# Editing a nanobody against a Triticinae WLM domain-containing protein

The starting design was a 115-residue nanobody (VHH) modelled against a WLM domain-containing protein from Triticinae, possibly just one domain of it.

Target: MEVGDLHKVWEIRALKRKPEEPAARALLNRVAKQVQPIMRRRKWRVKVLSEFSPKNPRLLGLNVNRGVEVKLRLRRDGRDLDFIPYEEVLDTMLHELAHNARGPHDAQFYKLWDELRKTELIL

Starting nanobody: QVQLVESGGGLVQAGGSLRLSCAASGFTISNAFLYWYRQAPGKEREWVAAIISIVDAIEYADSVKGRFTISRDNAKNTVYLQMNSLKPEDTAVYYCYVRDREAYWGQGTQVTVSA

In silico complex, binder last:
């Protein structure tokens, strides 16, 4: 039974072993706050929004089990103090949120992602 | 050359207040990441409060929320930490940490909170 507002990011987690954890937390919090209206409208939830640092430098985000956990890279690979610009982090988040509705990267996925971008990104 | 000069530490009774200052020279703080850290005897240095310029946010460690306030005065190129309702557990050396592309640490100022 859904009680109250469940269509949001419930918890954020930054990597504690990385320098400047407060900056990473601030980025995650800003993203969570900005996407909250979209999540409410589309009835999406993310239990944990977390920072990760995957070995594959091309991997920017991951959606685990349609919102159980969404993972975002916040720092340039190999440069722990070089935070990715907010708009790029937000775009990755929109990509991963689209996976709450569409698993494969097909035409319908890209249409959804484009709709989210037009709503949230300044061009 | 960059210099960070901390001041405002001292001995205070529990429940009291102190205001720490960190005056920067050779460096403009307006766009920098601004932190206060502390290190208690026998413990690792931990962050306490931060101004995160890239998202215009202020962050506090859970142990100090509602008691400590970080602020800055860009005209004086100075970072502050207002510490209220001090506890013996707040006893530590407090450090100013300022970062743009490079990181700079102050020398630290001792805060001692007696029961």
């Amino acid at each position: 039974m859904e009680v109250g507002d469940l269509h949001k990011v419930w918890e954020i987690r930054a990597l504690k072993r990385k320098p400047e954890e407060p900056a990473a937390r601030a980025l995650l919090n800003r993203v969570a706050k900005q996407v909250q209206p979209i999540m409410r409208r589309r009835k999406w939830r993310v239990k944990v929004l977390s920072e990760f640092s995957p070995k594959n430098p091309r991997l920017l985000g991951l959606n685990v089990n349609r919102g159980v956990e969404v993972k975002l890279r916040l720092r340039r690979d190999g440069r722990d103090l070089d935070f990715i610009p907010y708009e790029e982090v937000l775009d990755t988040m929109l990509h991963e949120l689209a996976h709450n509705a569409r698993g494969p990267h097909d035409a319908q996925f890209y249409k959804l992602w484009d709709e989210l971008r037009k709503t949230e990104l300044i061009l | 050359q960059v210099q960070l000069v901390e001041s405002g530490g001292g001995l205070v009774q529990a429940g009291g207040s102190l205001r720490l200052s960190c005056a920067a020279s050779g460096f403009t703080i307006s766009n920098a990441f601004l932190y206060w850290y502390r290190q208690a005897p026998g413990k690792e240095r931990e962050w306490v409060a931060a101004i995160i310029s890239i998202v215009d946010a202020i962050e506090y460690a859970d142990s100090v929320k509602g008691r400590f306030t970080i602020s800055r005065d860009n005209a004086k190129n100075t970072v502050y930490l207002q510490m209220n309702s001090l506890k013996p557990e707040d006893t530590a050396v407090y450090y100013c940490y300022v970062r743009d592309r490079e990181a700079y640490w102050g020398q630290g100022t001792q805060v001692t909170v007696s029961a």

Numbering runs sequentially along each chain, without an antibody scheme. All structures and outcomes here came from prediction rather than measurement, so real binding may differ.

The nanobody sat against a target helix carrying Pro22, Ala23, Ala26, Leu27 and Arg30, and against the loop residues Glu20, Leu81 and Phe83. Its CDR2 covered the helix, with help from framework Trp47, while Phe33 in CDR1 touched the target's Ala23 and Phe83. The binder's Tyr35 and Tyr97 hydrogen bonded to the target's Glu20, and its Arg99 formed a salt bridge there.

Each variant was built on the best design so far, called the current lead. Edited residues always belong to the binder.

## 1. Glu59Asp

Glu59 in CDR2 rested against the target's Pro22. Compared with the starting design, shortening it to aspartate produced looser predicted binding.

The variant had no reliable pose to inspect. Aspartate keeps the charge but is one methylene shorter, so reach may have mattered. The edit was dropped.

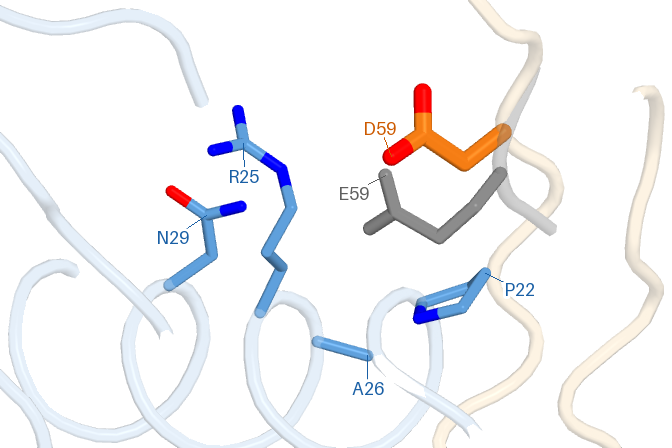
Glu59Asp near the target's Pro22, Arg25, Ala26 and Asn29, with the old side chain gray, the new one orange and target residues blue. Each close-up shows one of several predicted models, with close polar atoms joined by dashes; the description keeps to bonds found in a majority of the models.

## 2. Ala103Pro

Ala103 in CDR3 made no consistent contact with the target. The computed binding call for proline here was a large gain.

Pro103 packed against the target's Leu81, while the binder's Glu59 lost contact with Pro22. The ring probably supplied useful nonpolar surface and may also have stiffened CDR3. This became the current lead.

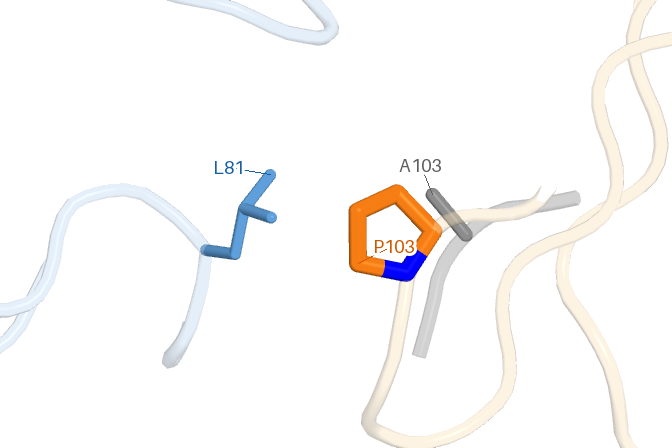
Ala103Pro beside the target's Leu81.

## 3. Tyr35Ile

Tyr35 in CDR1 hydrogen bonded to the target's Glu20 and packed against Glu20 and Pro22. Per the model, binding after the edit to isoleucine moved upward relative to the current lead.

Ile35 gave up the hydrogen bond but kept the packing. The binder's Phe33 now reached Glu20, and its Trp47 gained packing and a hydrogen bond with the target's Glu21. The smaller side chain may have let these neighbors settle closer. The edit was carried forward.

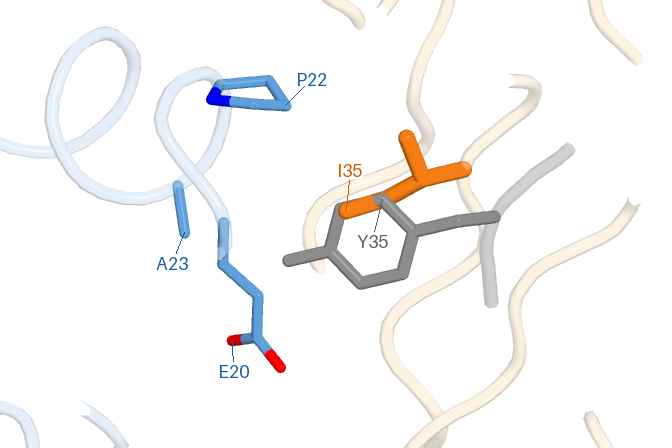
Tyr35Ile with the target's Glu20, Pro22 and Ala23.

## 4. Ile52Val

Ile52 in CDR2 lay across the target's Pro22, Ala23 and Ala26. Valine, compared with the current lead, gave about equivalent predicted binding.

Val52 touched only the alanines, and the binder's Phe33 slipped off Glu20. A smaller branched hydrophobe apparently sufficed for this stretch of helix. The current lead stayed unchanged.

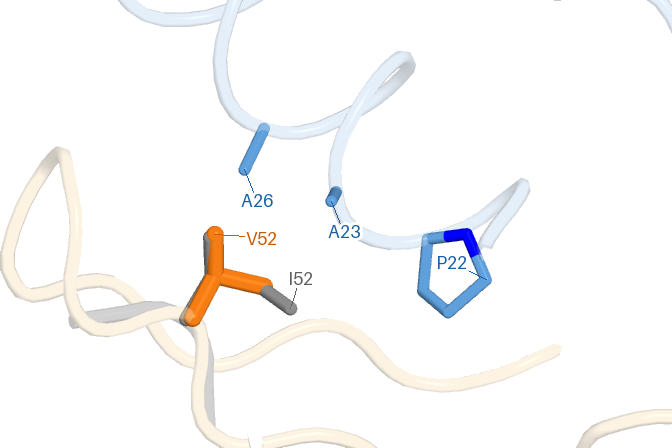
Ile52Val with the target's Pro22, Ala23 and Ala26.

## 5. Phe33Leu, Ile52Val and Ile54Phe

Phe33 touched the target's Glu20, Ala23 and Phe83, Ile52 covered Pro22, Ala23 and Ala26, and Ile54 in CDR2 met Leu27 and Phe83. The predicted call for these edits together was a gain.

Leu33 let go of Phe83, Val52 again left Pro22, and Phe54 packed against Ala23 and Phe83. Moving the aromatic ring from position 33 to 54 may have suited that hydrophobic patch, though no edit could be credited alone. All three were carried forward.

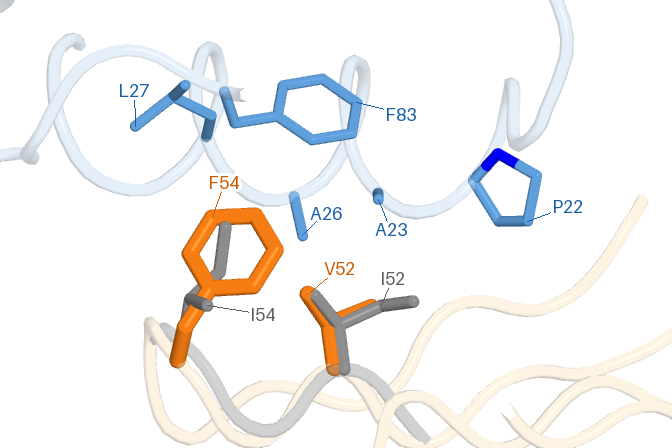
Ile52Val and Ile54Phe with the target's Pro22, Ala23, Ala26, Leu27 and Phe83.

## 6. Val52Tyr, Ala57Glu and Tyr97Asp

Val52 sat on the target's Ala23 and Ala26, Ala57 in CDR2 grazed Ala26, and Tyr97 in CDR3 hydrogen bonded to Glu20. Modelled binding after these edits fell far below the current lead's.

No dependable pose emerged. Tyrosine could have crowded the helix, and Asp97 could have repelled Glu20, but the effects were inseparable. None was kept.

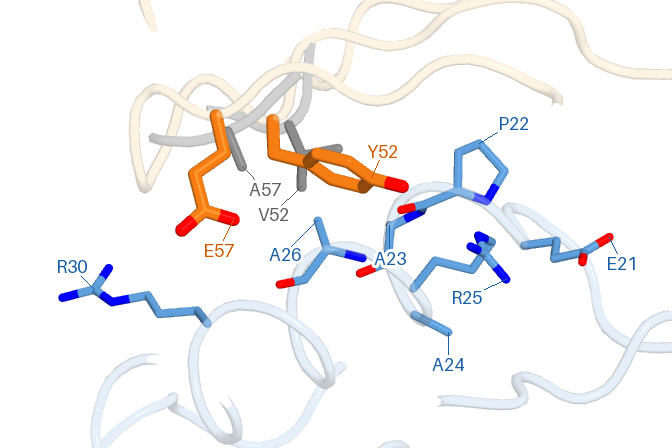
Val52Tyr and Ala57Glu laid onto the earlier design's pose, near the target's Pro22, Ala23, Ala26 and Arg30.

## 7. Ile35Leu, Phe54Met and Glu59Asn

Ile35 packed against the target's Glu20 and Pro22, and Phe54 against Ala23 and Phe83. By now Glu59 lay along Pro22, Arg25 and Ala26, with a salt bridge to Arg25 and a hydrogen bond to Asn29. Compared with the current lead, this variant produced much looser predicted binding.

The nanobody adopted a different pose. Met54 met the target's Tyr110 and Asp114, Asn59 hydrogen bonded to the backbone of Ile122, and Leu35 brushed that same residue. Together the edits seemed to undermine the original fit, and they were discarded.

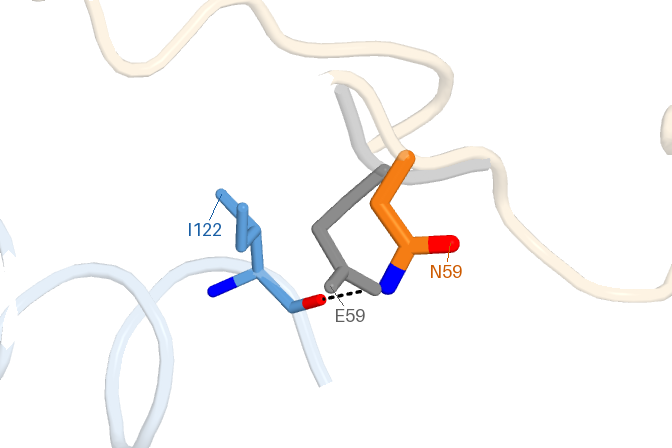
Glu59Asn near the target's Ile122, with the old binder laid onto the new pose.

## 8. Phe54His

Phe54 rested on the target's Ala23 and Phe83. The computed call for histidine here was a loss.

His54 left that patch and only skimmed the target's Arg30. A smaller, more polar ring was probably a poorer match for the nonpolar surface, so phenylalanine stayed.

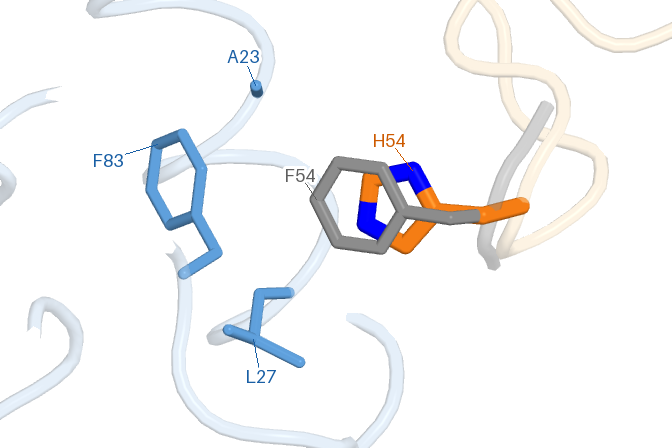
Phe54His with the target's Ala23, Leu27 and Phe83.

## 9. Val55Leu

Val55 in CDR2 packed against the target's Ala26, Leu27 and Arg30. With leucine, modelled binding moved neither clearly up nor down relative to the current lead.

Leu55 kept that packing and also reached the target's Tyr86. There seemed to be room for a larger hydrophobe but little reward for it, and valine was retained.

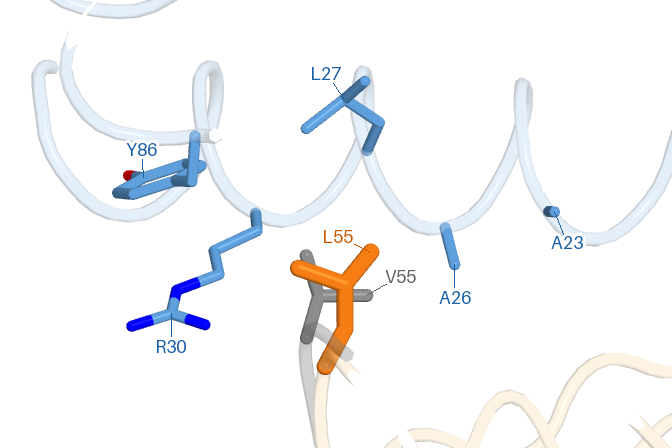
Val55Leu with the target's Ala26, Leu27, Arg30 and Tyr86.

## 10. Glu59Trp

Glu59 lay along the helix, making its salt bridge to the target's Arg25 and hydrogen bond to Asn29. Tryptophan produced much looser predicted binding than the current lead.

Trp59 packed against the target's Ile12, Arg25 and Asn29 but made neither polar interaction. Taken with the aspartate result, this suggested that both charge and length mattered. The edit was dropped.

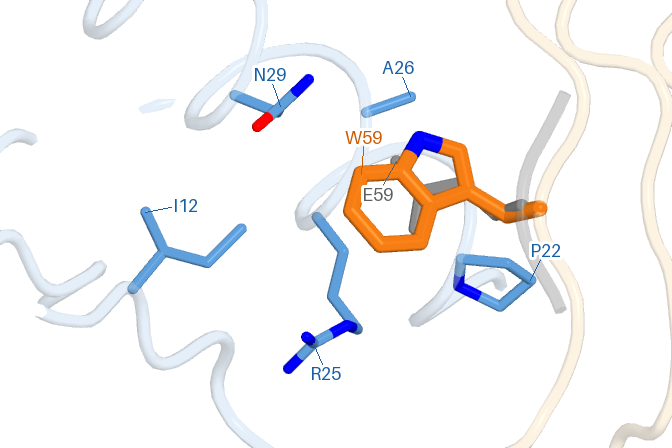
Glu59Trp with the target's Ile12, Pro22, Arg25, Ala26 and Asn29.

## 11. Glu59Leu, Tyr97Asp and Pro103Ser

Glu59 engaged the target's Arg25 and Asn29, Tyr97 bonded to Glu20, and Pro103 leaned on Leu81. The predicted call for this combination was a large loss.

The model could not place the variant confidently. Losing a salt bridge, putting an acid near Glu20 and removing the proline ring could each have contributed. None was carried forward.

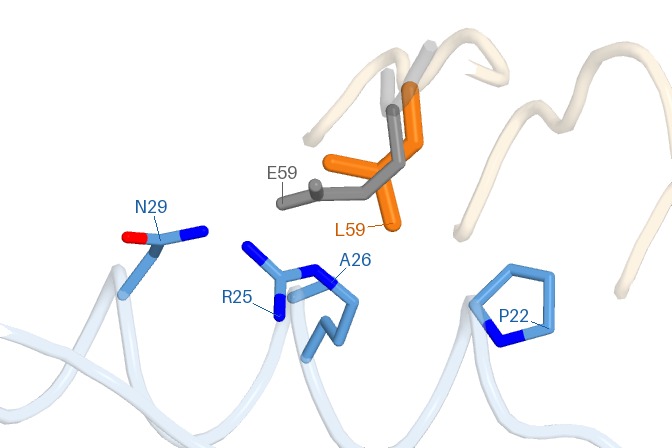
Glu59Leu near the target's Pro22, Arg25, Ala26 and Asn29.

## 12. Ile35Met

Ile35 packed against the target's Glu20 and Pro22. Per the model, binding with methionine moved downward from the current lead.

Met35 touched the same residues, and the binder's Phe54 picked up the target's Leu27. However, the binder's Trp47 lost its hold on Glu21 and Arg25. Like tyrosine, methionine is longer than isoleucine and may have kept Trp47 from seating well. Isoleucine stayed.

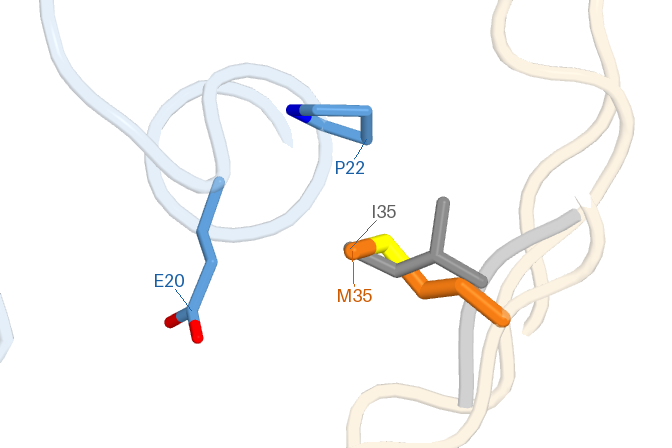
Ile35Met with the target's Glu20 and Pro22.

## 13. Leu33Asn, Ile35Tyr and Phe54Leu

Leu33 touched the target's Glu20 and Ala23, Ile35 touched Glu20 and Pro22, and Phe54 spanned Ala23 and Phe83. Together, the edits produced far looser predicted binding than the current lead.

Tyr35 restored the hydrogen bond to Glu20, but Asn33 hardly met the target, Leu54 kept only Phe83, and the binder's Trp47 stopped packing against Glu21. The regained bond apparently could not offset the thinner packing. The variant was set aside.

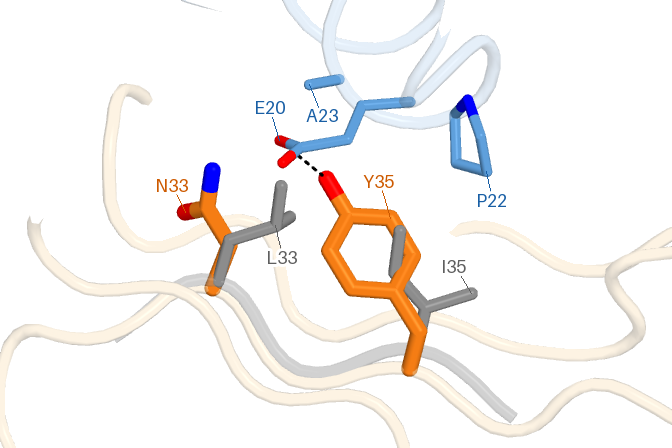
Ile35Tyr and Leu33Asn with the target's Glu20, Pro22 and Ala23.

## 14. Phe54Tyr, Val55Gln and Arg99Phe

Phe54 and Val55 covered the target's Ala23, Ala26, Leu27, Arg30 and Phe83. Arg99 in CDR3 formed a salt bridge with Glu20 and hydrogen bonded to the Leu81 backbone. The computed call for these edits was a large loss.

There was no trustworthy pose. Polar groups on a largely nonpolar patch and the removal of arginine's charge were both plausible causes. The current lead stood.

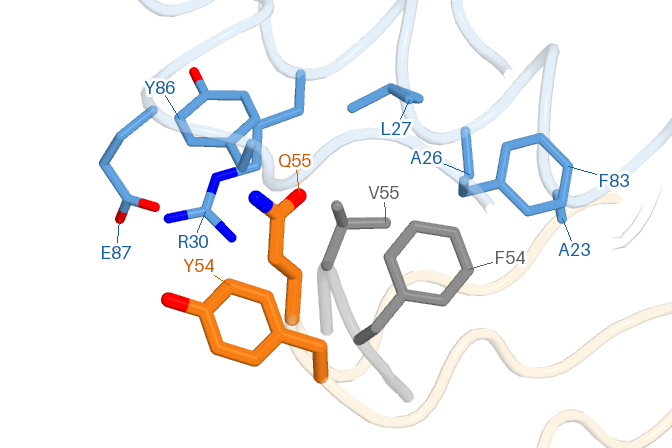
Val55Gln and Phe54Tyr laid onto the earlier design's pose, near the target's Ala23, Ala26, Leu27, Arg30 and Phe83.

## 15. Ala50Val, Tyr97Ser and Arg99Phe

Ala50 in CDR2 sat against the target's Pro22, while Tyr97 and Arg99 held Glu20. Modelled binding after these edits dropped sharply relative to the current lead.

Again the pose was uncertain. Serine was probably too short to replace tyrosine, phenylalanine could not form a salt bridge, and valine may have crowded Pro22. All were discarded.

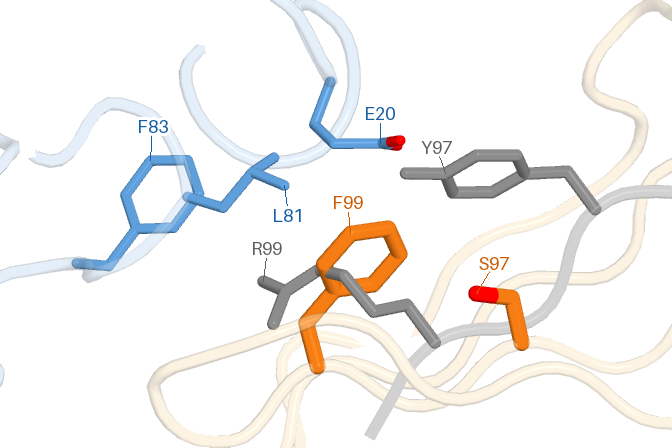
Arg99Phe and Tyr97Ser near the target's Glu20, Leu81 and Phe83.

## 16. Ile35Tyr, Ala57Thr and Arg99Gln

Ile35 met the target's Glu20 and Pro22, Ala57 grazed Ala26, and Arg99 linked Glu20 and Leu81. Compared with the current lead, this variant produced much looser predicted binding.

No convincing pose was found. Tyr35 had already fared worse than isoleucine, and glutamine lacked the charge to pair with Glu20, but neither could be blamed alone. None of the edits was kept.

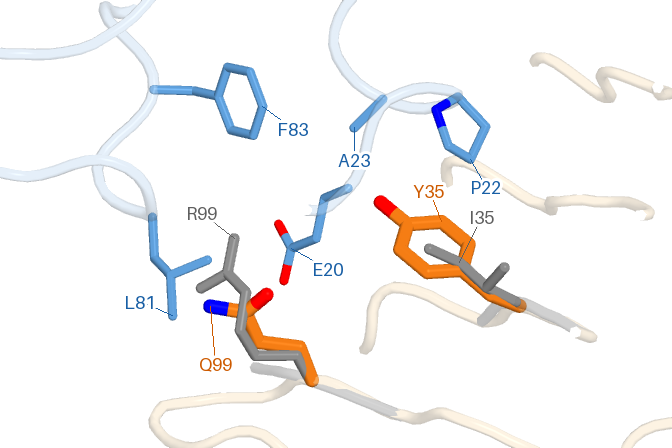
Ile35Tyr and Arg99Gln laid onto the earlier design's pose, near the target's Glu20, Pro22, Ala23, Leu81 and Phe83.

## The final design and what the predictions favored

The best design was variant 5, carrying Phe33Leu, Tyr35Ile, Ile52Val, Ile54Phe and Ala103Pro. Its interface was modelled confidently, and its predicted binding was far better than the starting design's.

Final nanobody: QVQLVESGGGLVQAGGSLRLSCAASGFTISNALLIWYRQAPGKEREWVAAIVSFVDAIEYADSVKGRFTISRDNAKNTVYLQMNSLKPEDTAVYYCYVRDREPYWGQGTQVTVSA

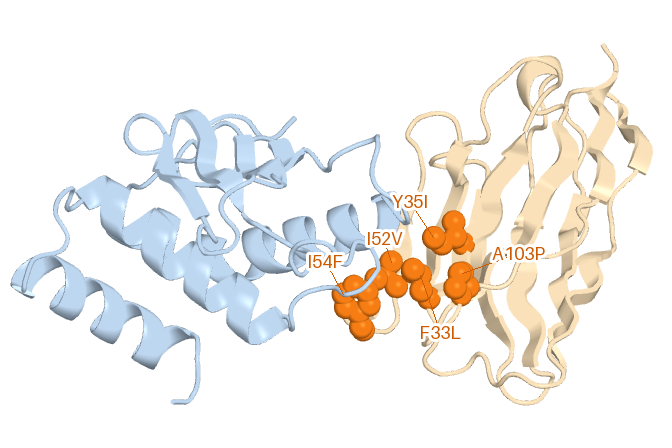
The whole final complex, with the target pale blue, the binder pale orange and side chains that differ from the start as orange spheres.

The predictions favored compact nonpolar side chains along the target's helix. Isoleucine suited binder position 35, apparently leaving Trp47 free to engage the target's Glu21, while valine or isoleucine served at 52 and valine or leucine at 55. Phenylalanine at 54 covered the target's Ala23 and Phe83, and proline at 103, against Leu81, gave the largest predicted gain from a single edit.

Polar anchors flanked that packing. The binder's Glu59 paired with the target's Arg25 and Asn29, and its Tyr97 and Arg99 held Glu20. Every variant that replaced one of these fared worse, although 97 and 99 were only changed alongside other edits.

The predictions argued against shortening Glu59 or swapping it for a bulky ring, against long side chains at 35 and histidine at 54, and, more tentatively, against stripping Glu20 of its partners or placing an acid beside it.